A phenylalanine, its flat and greasy ring carried on a helix, is the most distinctive residue at this site on an ATPase from an Acidobacteriota bacterium. Around it lie other hydrophobic side chains and a scattering of charged ones.

The target sequence, possibly a single domain of the protein: MIPCDVQRLAHELWDYAELKDKRILNDTHVNTVIDKFVIGQSTYYELLWEQLPARQRAALQALAHRGAAEIYSQTVREEFRLGPASSVQKALQSLDSQDILDRYRGEYFFLDPLLSCWIRTKAV

The starting design, a 75-residue minibinder: SVIIEPEVVDVEELDAESILDAFADAFMEAYNEYRRSGEPVRSILRIRAEEDGEEEVLVLQIDISRGGVEVKRLN

Backbone model:
């Protein structure tokens, strides 16, 4: 799954390039944008990821791919192997205490939107 | 919310590489401000080139907030 903001950017830039007869926009250009967005952060994100317990990693993947609204649902919990809803709650609370997530109006979100993008590029 | 002053980037040609490079720099500036302030950030990026004596401009709006990142072409 390609992050939605990167896909949308590439699509809009492709439309502009076609209008100006600049048709050479390919995966290399998209990857260059991804690299510039996350360059300098990737080593930090890898270190952070390797230190997280498996349940916390799974909760972050579920949040990055499916969003906050259904994270406690049976469908999402089964898809991402999150365990029971109480385990999801504990994982999210721990991630909040680590300043990886924060809560707004009852839903958890990434404090760092680039981390969410980086997670979406990982294998599930 | 924080509004970053409009940035103007002059390039020799409005091609994909120049557009992506200018965008990446503007995005990282907006991202750093979002991380520093904790407030929603909006940045306007103008990428300019001159072709055949005429100015060409691509205008992008970059929004960073709790909902993530949104990018719109304004022209």
């Amino acid at each position: 799954m390609i992050p939605c903001d990167v896909q949308r950017l590439a699509h809009e830039l492709w439309d502009y390039a076609e209008l100006k007869d600049k048709r050479i926009l390919n995966d290399t250009h998209v990857n260059t944008v991804i690299d510039k967005f996350v360059i300098g952060q990737s080593t930090y994100y890898e270190l952070l990821w390797e230190q997280l317990p498996a349940r916390q990693r799974a909760a972050l993947q579920a949040l990055a791919h499916r969003g906050a609204a259904e994270i406690y649902s049976q469908t999402v919990r089964e898809e991402f192997r999150l365990g029971p809803a109480s385990s999801v709650q504990k994982a999210l609370q721990s991630l909040d205490s680590q300043d990886i997530l924060d809560r707004y109006r009852g839903e958890y979100f990434f404090l760092d939107p680039l981390l969410s993008c980086w997670i979406r590029t990982k294998a599930v | 919310s924080v509004i970053i002053e409009p940035e103007v980037v002059d390039v020799e040609e409005l091609d994909a590489e120049s557009i992506l490079d200018a965008f990446a720099d503007a995005f990282m500036e907006a991202y750093n401000e979002y991380r520093r302030s904790g407030e929603p950030v909006r940045s306007i990026l103008r990428i300019r080139a001159e072709e055949d004596g005429e100015e060409e401009v691509l205008v992008l709006q970059i929004d960073i907030s709790r909902g993530g990142v949104e990018v719109k072409r304004l022209n």

Every structure and every effect on binding here comes from computation, not measurement. Each design makes substitutions in the working design, the best binder so far, and is compared with it. We begin with a binder that cannot be placed on the target with confidence.

What happens with E17R and F27I, both in the binder's first helix?

Result: Predicted binding is reduced. One substitution reverses a charge and the other trades an aromatic ring for a branched chain. Neither design has a reliable pose, so contacts cannot tell us why, and we keep the starting design.

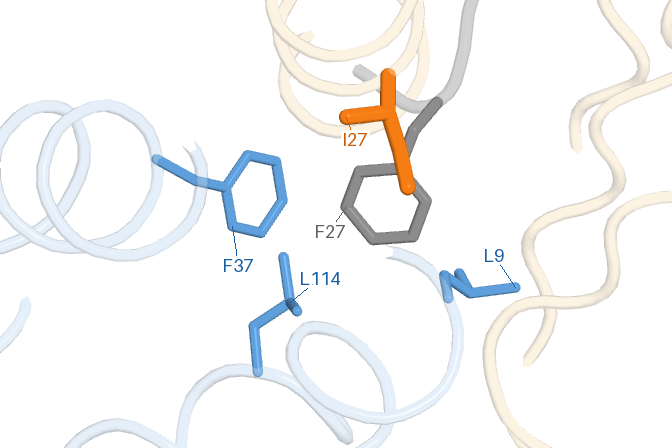
F27I near target L9, F37 and L114, with the old side chain gray, the new one orange and target residues blue. Here and below, any dashes link polar atoms that lie close in one sampled model; the discussion ignores those that don't recur across predictions.

How about I19M in that helix, with V69H in the fourth strand?

Result: Predicted affinity falls. Two branched hydrophobic residues give way to a flexible methionine and a polar histidine, but there is still no trustworthy interface to interpret. Both are dropped.

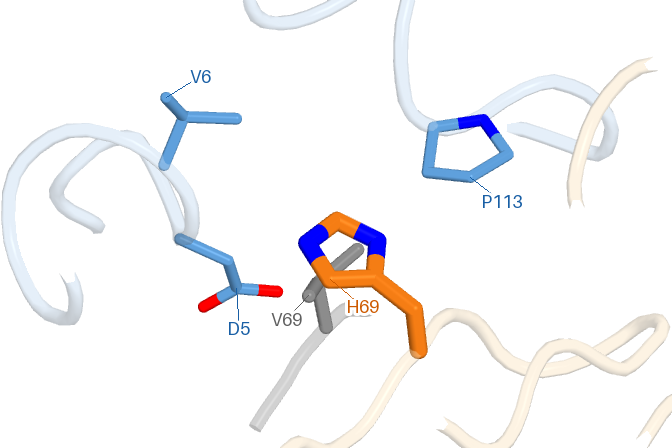
V69H near target D5, V6 and P113.

What does M28E, also in the first helix, do by itself?

Result: Computed binding goes up sharply, and a confident pose appears. Binder E28 rests against target F37, the phenylalanine we began with. That contact hardly explains so large a gain; perhaps a charge at the edge of the helix's hydrophobic face helps settle its orientation. M28E enters the working design.

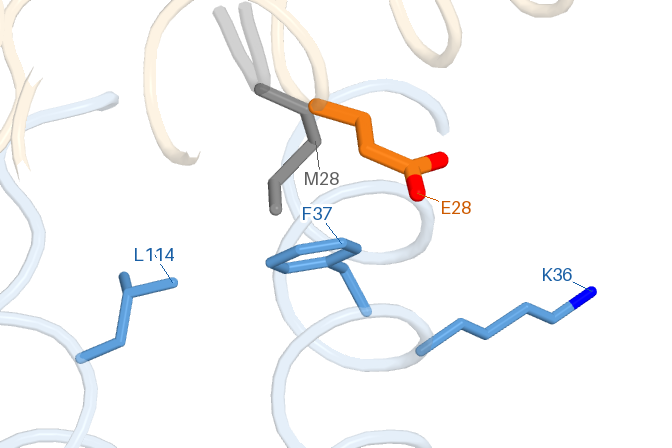
M28E beside target K36, F37 and L114.

And R73H, in the fourth strand?

Result: This design is predicted to bind worse. The arginine lies against target E12 and Y16. Histidine keeps E12, adding a backbone hydrogen bond, but loses Y16, possibly for lack of reach. The pose shifts, bringing binder R66 onto target F109. We retain R73.

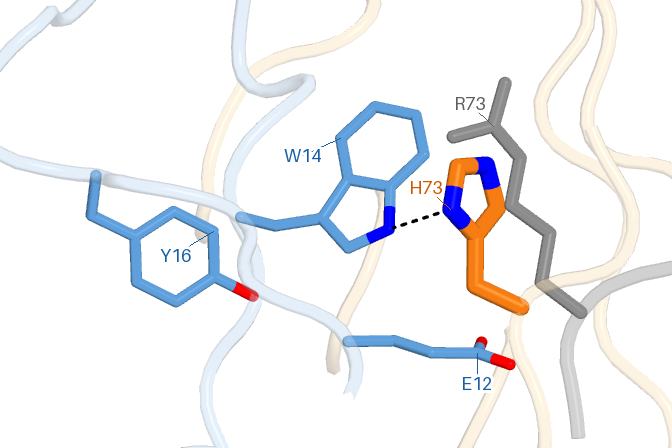
R73H with target E12, W14 and Y16.

What if the first helix takes I19V and Y34A?

Result: Predicted affinity is much lower, and the pose becomes uncertain. Before the change, binder I19 touches target L25, while binder Y34 covers target P113 and hydrogen-bonds to the backbone of L111. Both replacements are smaller, and alanine has neither ring nor hydroxyl, but we cannot apportion the loss. Neither is kept.

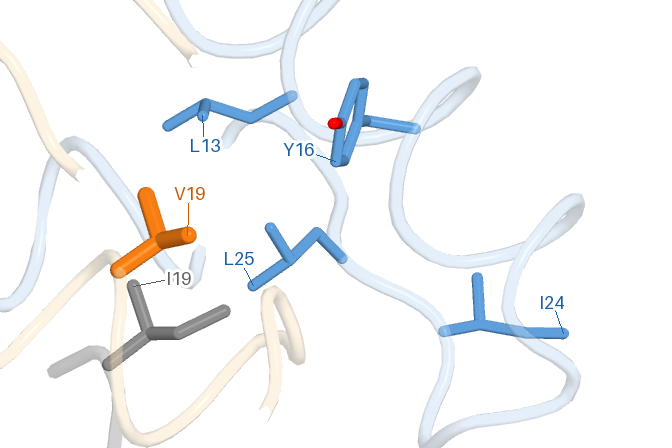
I19V among target L13, Y16, I24 and L25.

Now what of F27D in the helix, together with R66Q in a loop?

Result: Computed binding goes down steeply, leaving no dependable pose. Binder F27 nestles among target I34, F37 and L114, where a charged aspartate would probably be costly to bury. Glutamine also cannot reproduce the salt bridge from binder R66 to target D102. Either could contribute, and both are discarded.

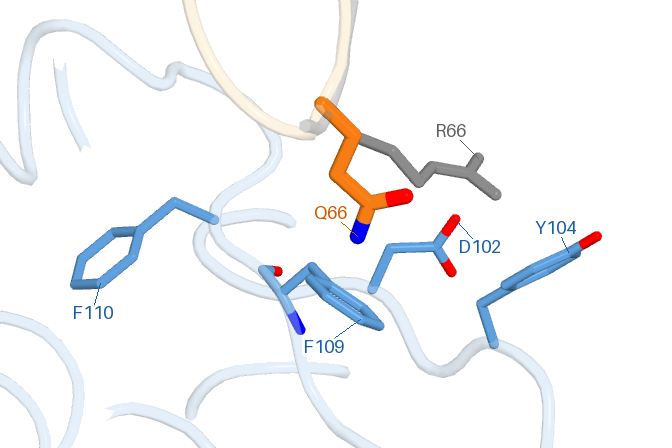
R66Q, laid onto the earlier pose, with target D102, Y104, F109 and F110.

How does the binder fare with L20Q in the helix and G67Y in the loop?

Result: Predicted binding is greatly improved. Leucine contacts target L25, H29, V30 and V33; glutamine sits against H29, T32 and V33, a partly polar patch that may suit its amide. Tyrosine reaches target F109, where glycine made no lasting contact. As the pose shifts, binder A24 meets target V33 and binder R66 meets F109, though binder Y31 loses its hydrogen bond to target Y45. The substitutions share the credit, and both carry forward.

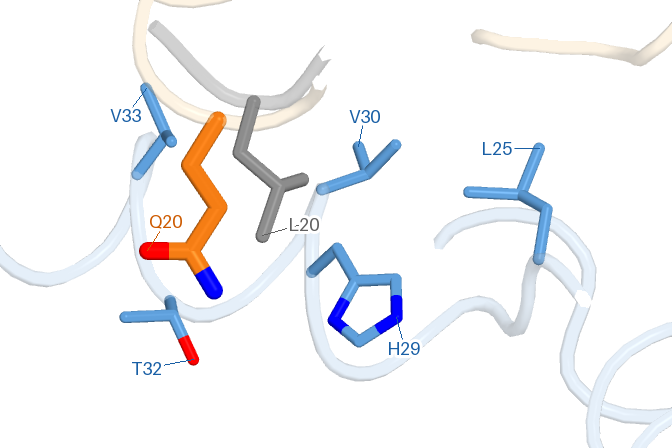
L20Q against target L25, H29, V30, T32 and V33.

What follows from E13A in a loop and L58E in the third strand?

Result: Predicted affinity falls a long way. Binder position 13 has no steady target contact either way. The new E58 touches target I24 and hydrogen-bonds to the backbone of I24 and L25. But the binder moves and, despite other new contacts, its Q20 leaves target T32 and V33 and its Y34 loses the bond to target L111. The new interactions may not repay those lost. The working design stands.

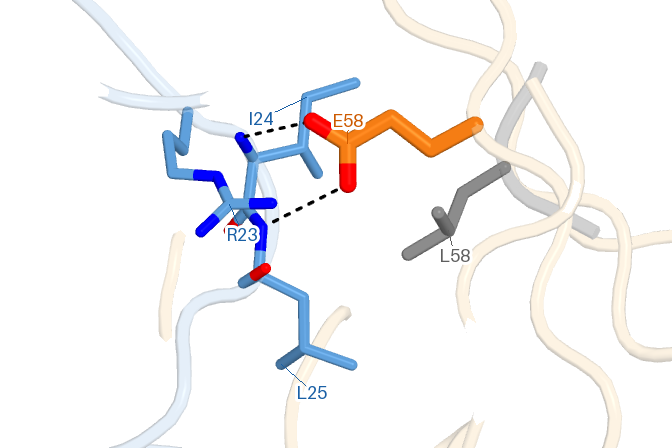
L58E near target R23, I24 and L25.

What does R66Q do alone?

Result: Predicted binding is essentially unchanged. Glutamine gives up the salt bridge to target D102 but still lies on Y104 and F109. In a shifted pose, binder Q20 hydrogen-bonds to target H29 and binder V69 meets target P113, while binder Y31, Y34 and Y67 lose contacts with target F37, L111 and F109, respectively. Gains and losses seem to cancel, and R66 stays.

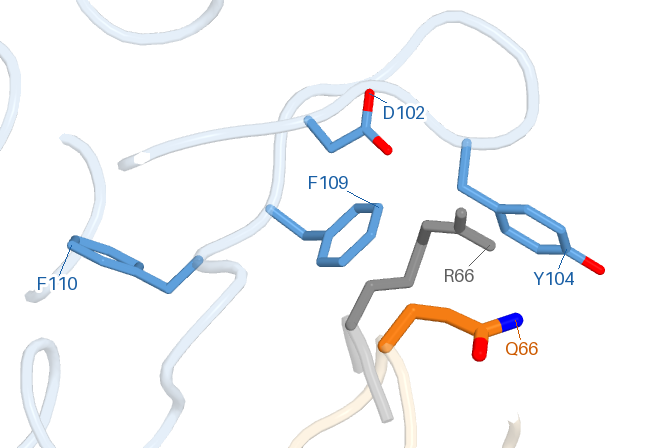
R66Q with target D102, Y104, F109 and F110.

Suppose we make R35E in the helix and Y67L in the loop: what then?

Result: Computed binding goes down. Binder R35 forms a salt bridge with target D112, whereas glutamate puts like charges close together. Leucine fails to keep the tyrosine's contact with target F109, and the pose shifts. Repulsion and lost packing are both plausible causes. We adopt neither substitution.

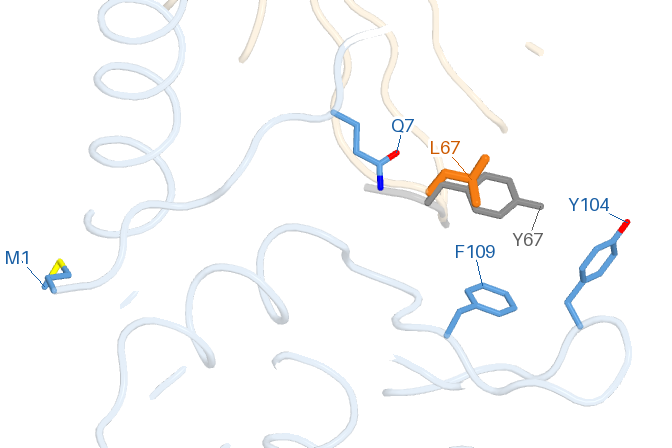
Y67L near target M1, Q7, Y104 and F109.

How does the helix respond to Y31R?

Result: The design is predicted to bind far worse and has no reliable pose. The tyrosine packs against target F37, D112 and L114 and hydrogen-bonds to D112. Arginine might seem a natural partner for that aspartate, but the position apparently needs a ring against the hydrophobic neighbours too. Y31 stays.

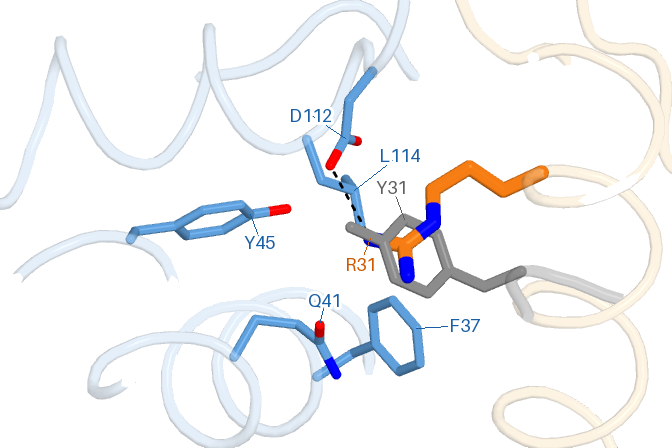
Y31R among target F37, Q41, Y45, D112 and L114.

What does R73H do in the present working design?

Result: Predicted affinity holds about level. Arginine and histidine both rest on target W14 in this pose, which may make them interchangeable here. Binder Q20 gains a hydrogen bond to target H29, while binder A24 slips off target V33. We keep R73.

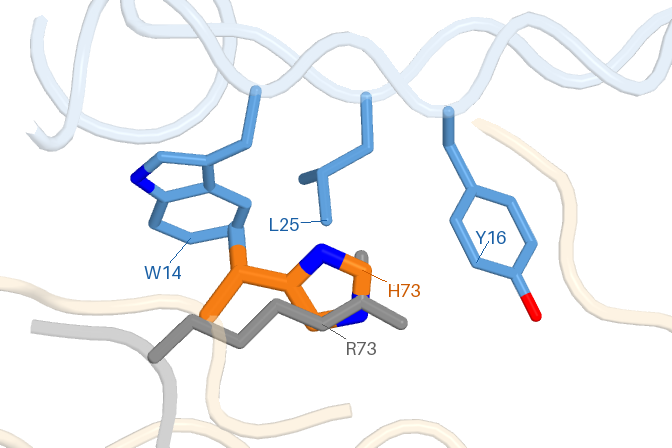
R73H with target W14, Y16 and L25.

What about returning to leucine with Q20L, alongside R66K in the loop?

Result: Predicted binding is strongly reduced. Leucine keeps target H29 and V33 but exchanges T32 for L25. Lysine still touches target Y104 and F109 yet, despite its charge, makes no salt bridge to D102. The binder shifts, and its A24 loses target V33. Blame cannot be divided, and both are rejected.

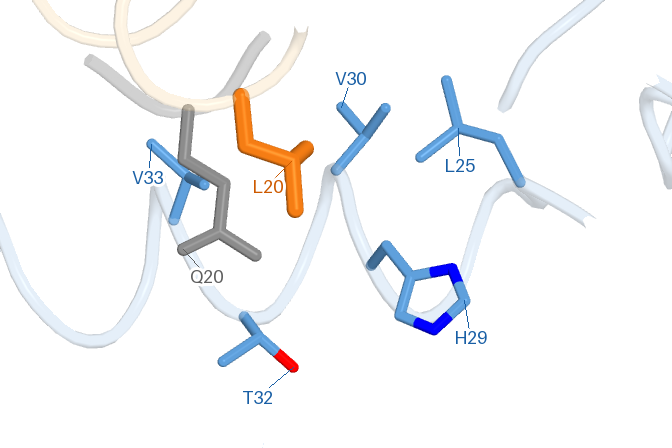
Q20L against target L25, H29, V30, T32 and V33.

What happens when R66Q and R73H are combined?

Result: Predicted affinity rises, although each alone was neutral in this background. Glutamine keeps target Y104 and F109 without the salt bridge, and histidine now contacts target R23 in place of W14. The shifted pose brings binder L58 onto target N26 and binder V69 onto target P113, at the cost of the same tyrosine contacts lost with R66Q alone. The pair may favor a seating that neither reaches separately. Both join the working design.

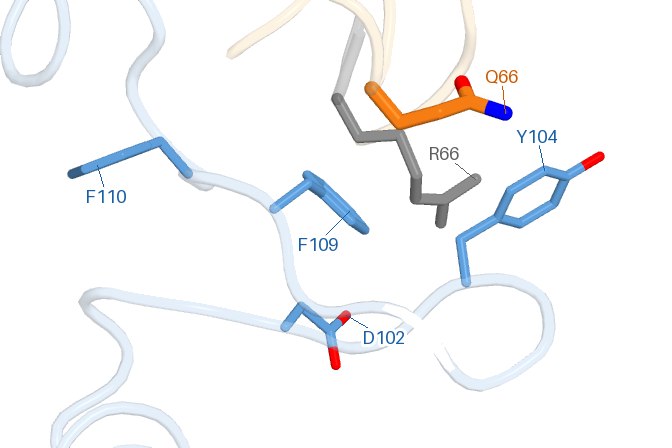
R66Q, made alongside R73H, with target D102, Y104, F109 and F110.

Where do Y67I in the loop and H73D in the strand take us?

Result: Predicted affinity is far lower. Binder Y67 only grazes target Y104 by now, and isoleucine finds no steady partner. Aspartate merely brushes target R23 and N26, so an opposite charge does not recover histidine's packing on R23. The pose moves, and binder Q66 loses target Y104. Neither substitution survives.

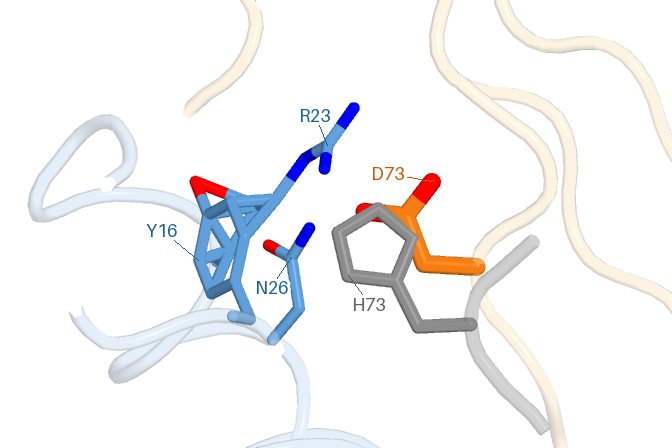
H73D near target Y16, R23 and N26.

And F23S, in the first helix?

Result: Computed binding goes down heavily. The phenylalanine spreads across target V30, V33 and I34, while serine scarcely reaches the valines. A small polar side chain probably leaves this greasy patch uncovered, so binder F23 stays.

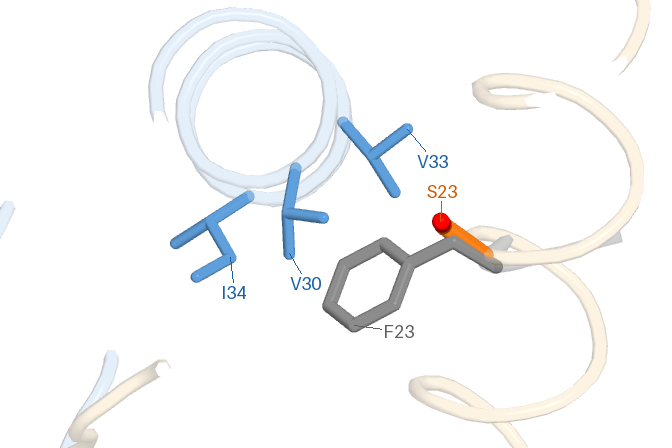
F23S facing target V30, V33 and I34.

What do Q66K in the loop and H73R in the strand give?

Result: This design is predicted to bind much worse. Lysine keeps target Y104 and F109, but arginine leaves target R23 and only skims L13. As the pose shifts, binder L58 and V69 lose target N26 and P113, suggesting that the seating gained with Q66 and H73 is undone. We keep that pair.

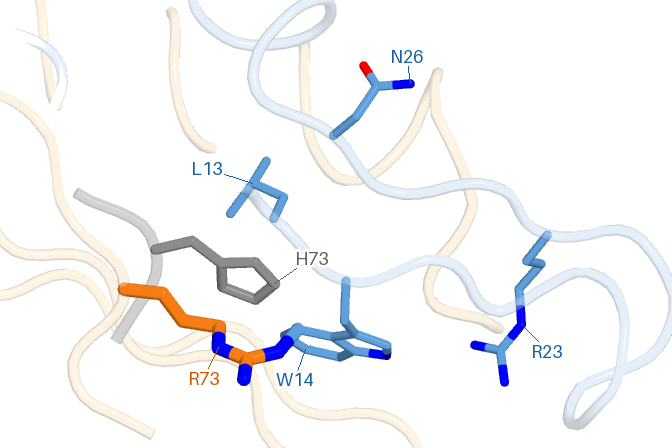
H73R with target L13, W14, R23 and N26.

How does F27H behave in the helix?

Result: Predicted affinity falls sharply, and confidence in the pose is lost. Histidine is still a ring, but a smaller, polar one, presumably ill-suited to the hydrophobic surface of target I34, F37 and L114. F27 stays.

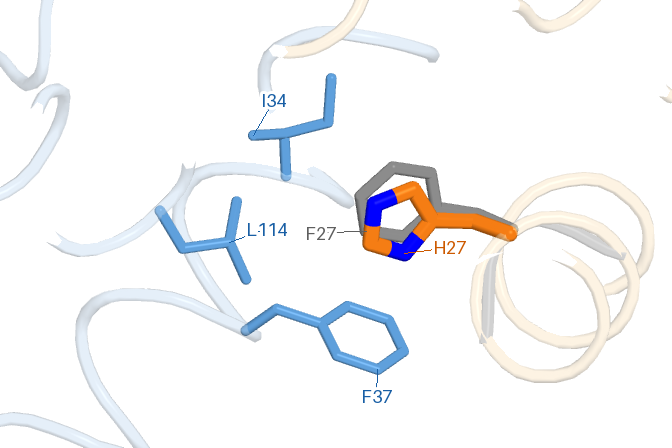
F27H, laid onto the earlier pose, with target I34, F37 and L114.

The best design overall carries L20Q, M28E, R66Q, G67Y and R73H. It has a confidently modelled interface and is predicted to bind far better than the start.

Its sequence: SVIIEPEVVDVEELDAESIQDAFADAFEEAYNEYRRSGEPVRSILRIRAEEDGEEEVLVLQIDISQYGVEVKHLN

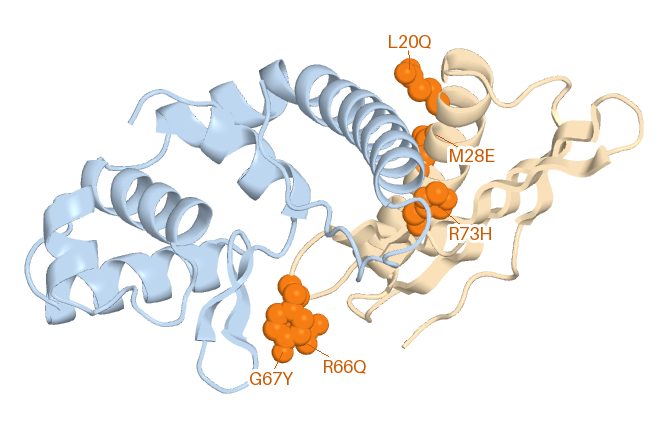
The final complex, with the target pale blue, the binder pale orange and side chains that differ from the start as orange spheres.

So what does this target want? The predictions favor a binder helix with an aromatic face: F23 on target V30, V33 and I34; F27 on target I34, F37 and L114; and Y31 on target P113 and L114, hydrogen-bonded to D112. Along the edges, they favor glutamate at binder position 28 beside target F37 and, on evidence from paired substitutions, glutamine at 20 bonding to target H29, tyrosine at 34 over target P113, and arginine at 35 opposite target D112.

Beyond the helix, they favor binder Q66 on target Y104 and F109 together with binder H73 on target R23, while binder L58, V69 and V71 add packing. Binder Y67 arrives in a successful pair, but its own part is uncertain.

The predictions most clearly disfavor replacing the central aromatics with small, polar or charged side chains. Acids at binder positions 35, 58 and 73 and lysine at 66 also appear only in designs with lower predicted affinity, though never alone. An extra hydrogen bond or a tempting opposite charge does not appear to make up for disturbed packing.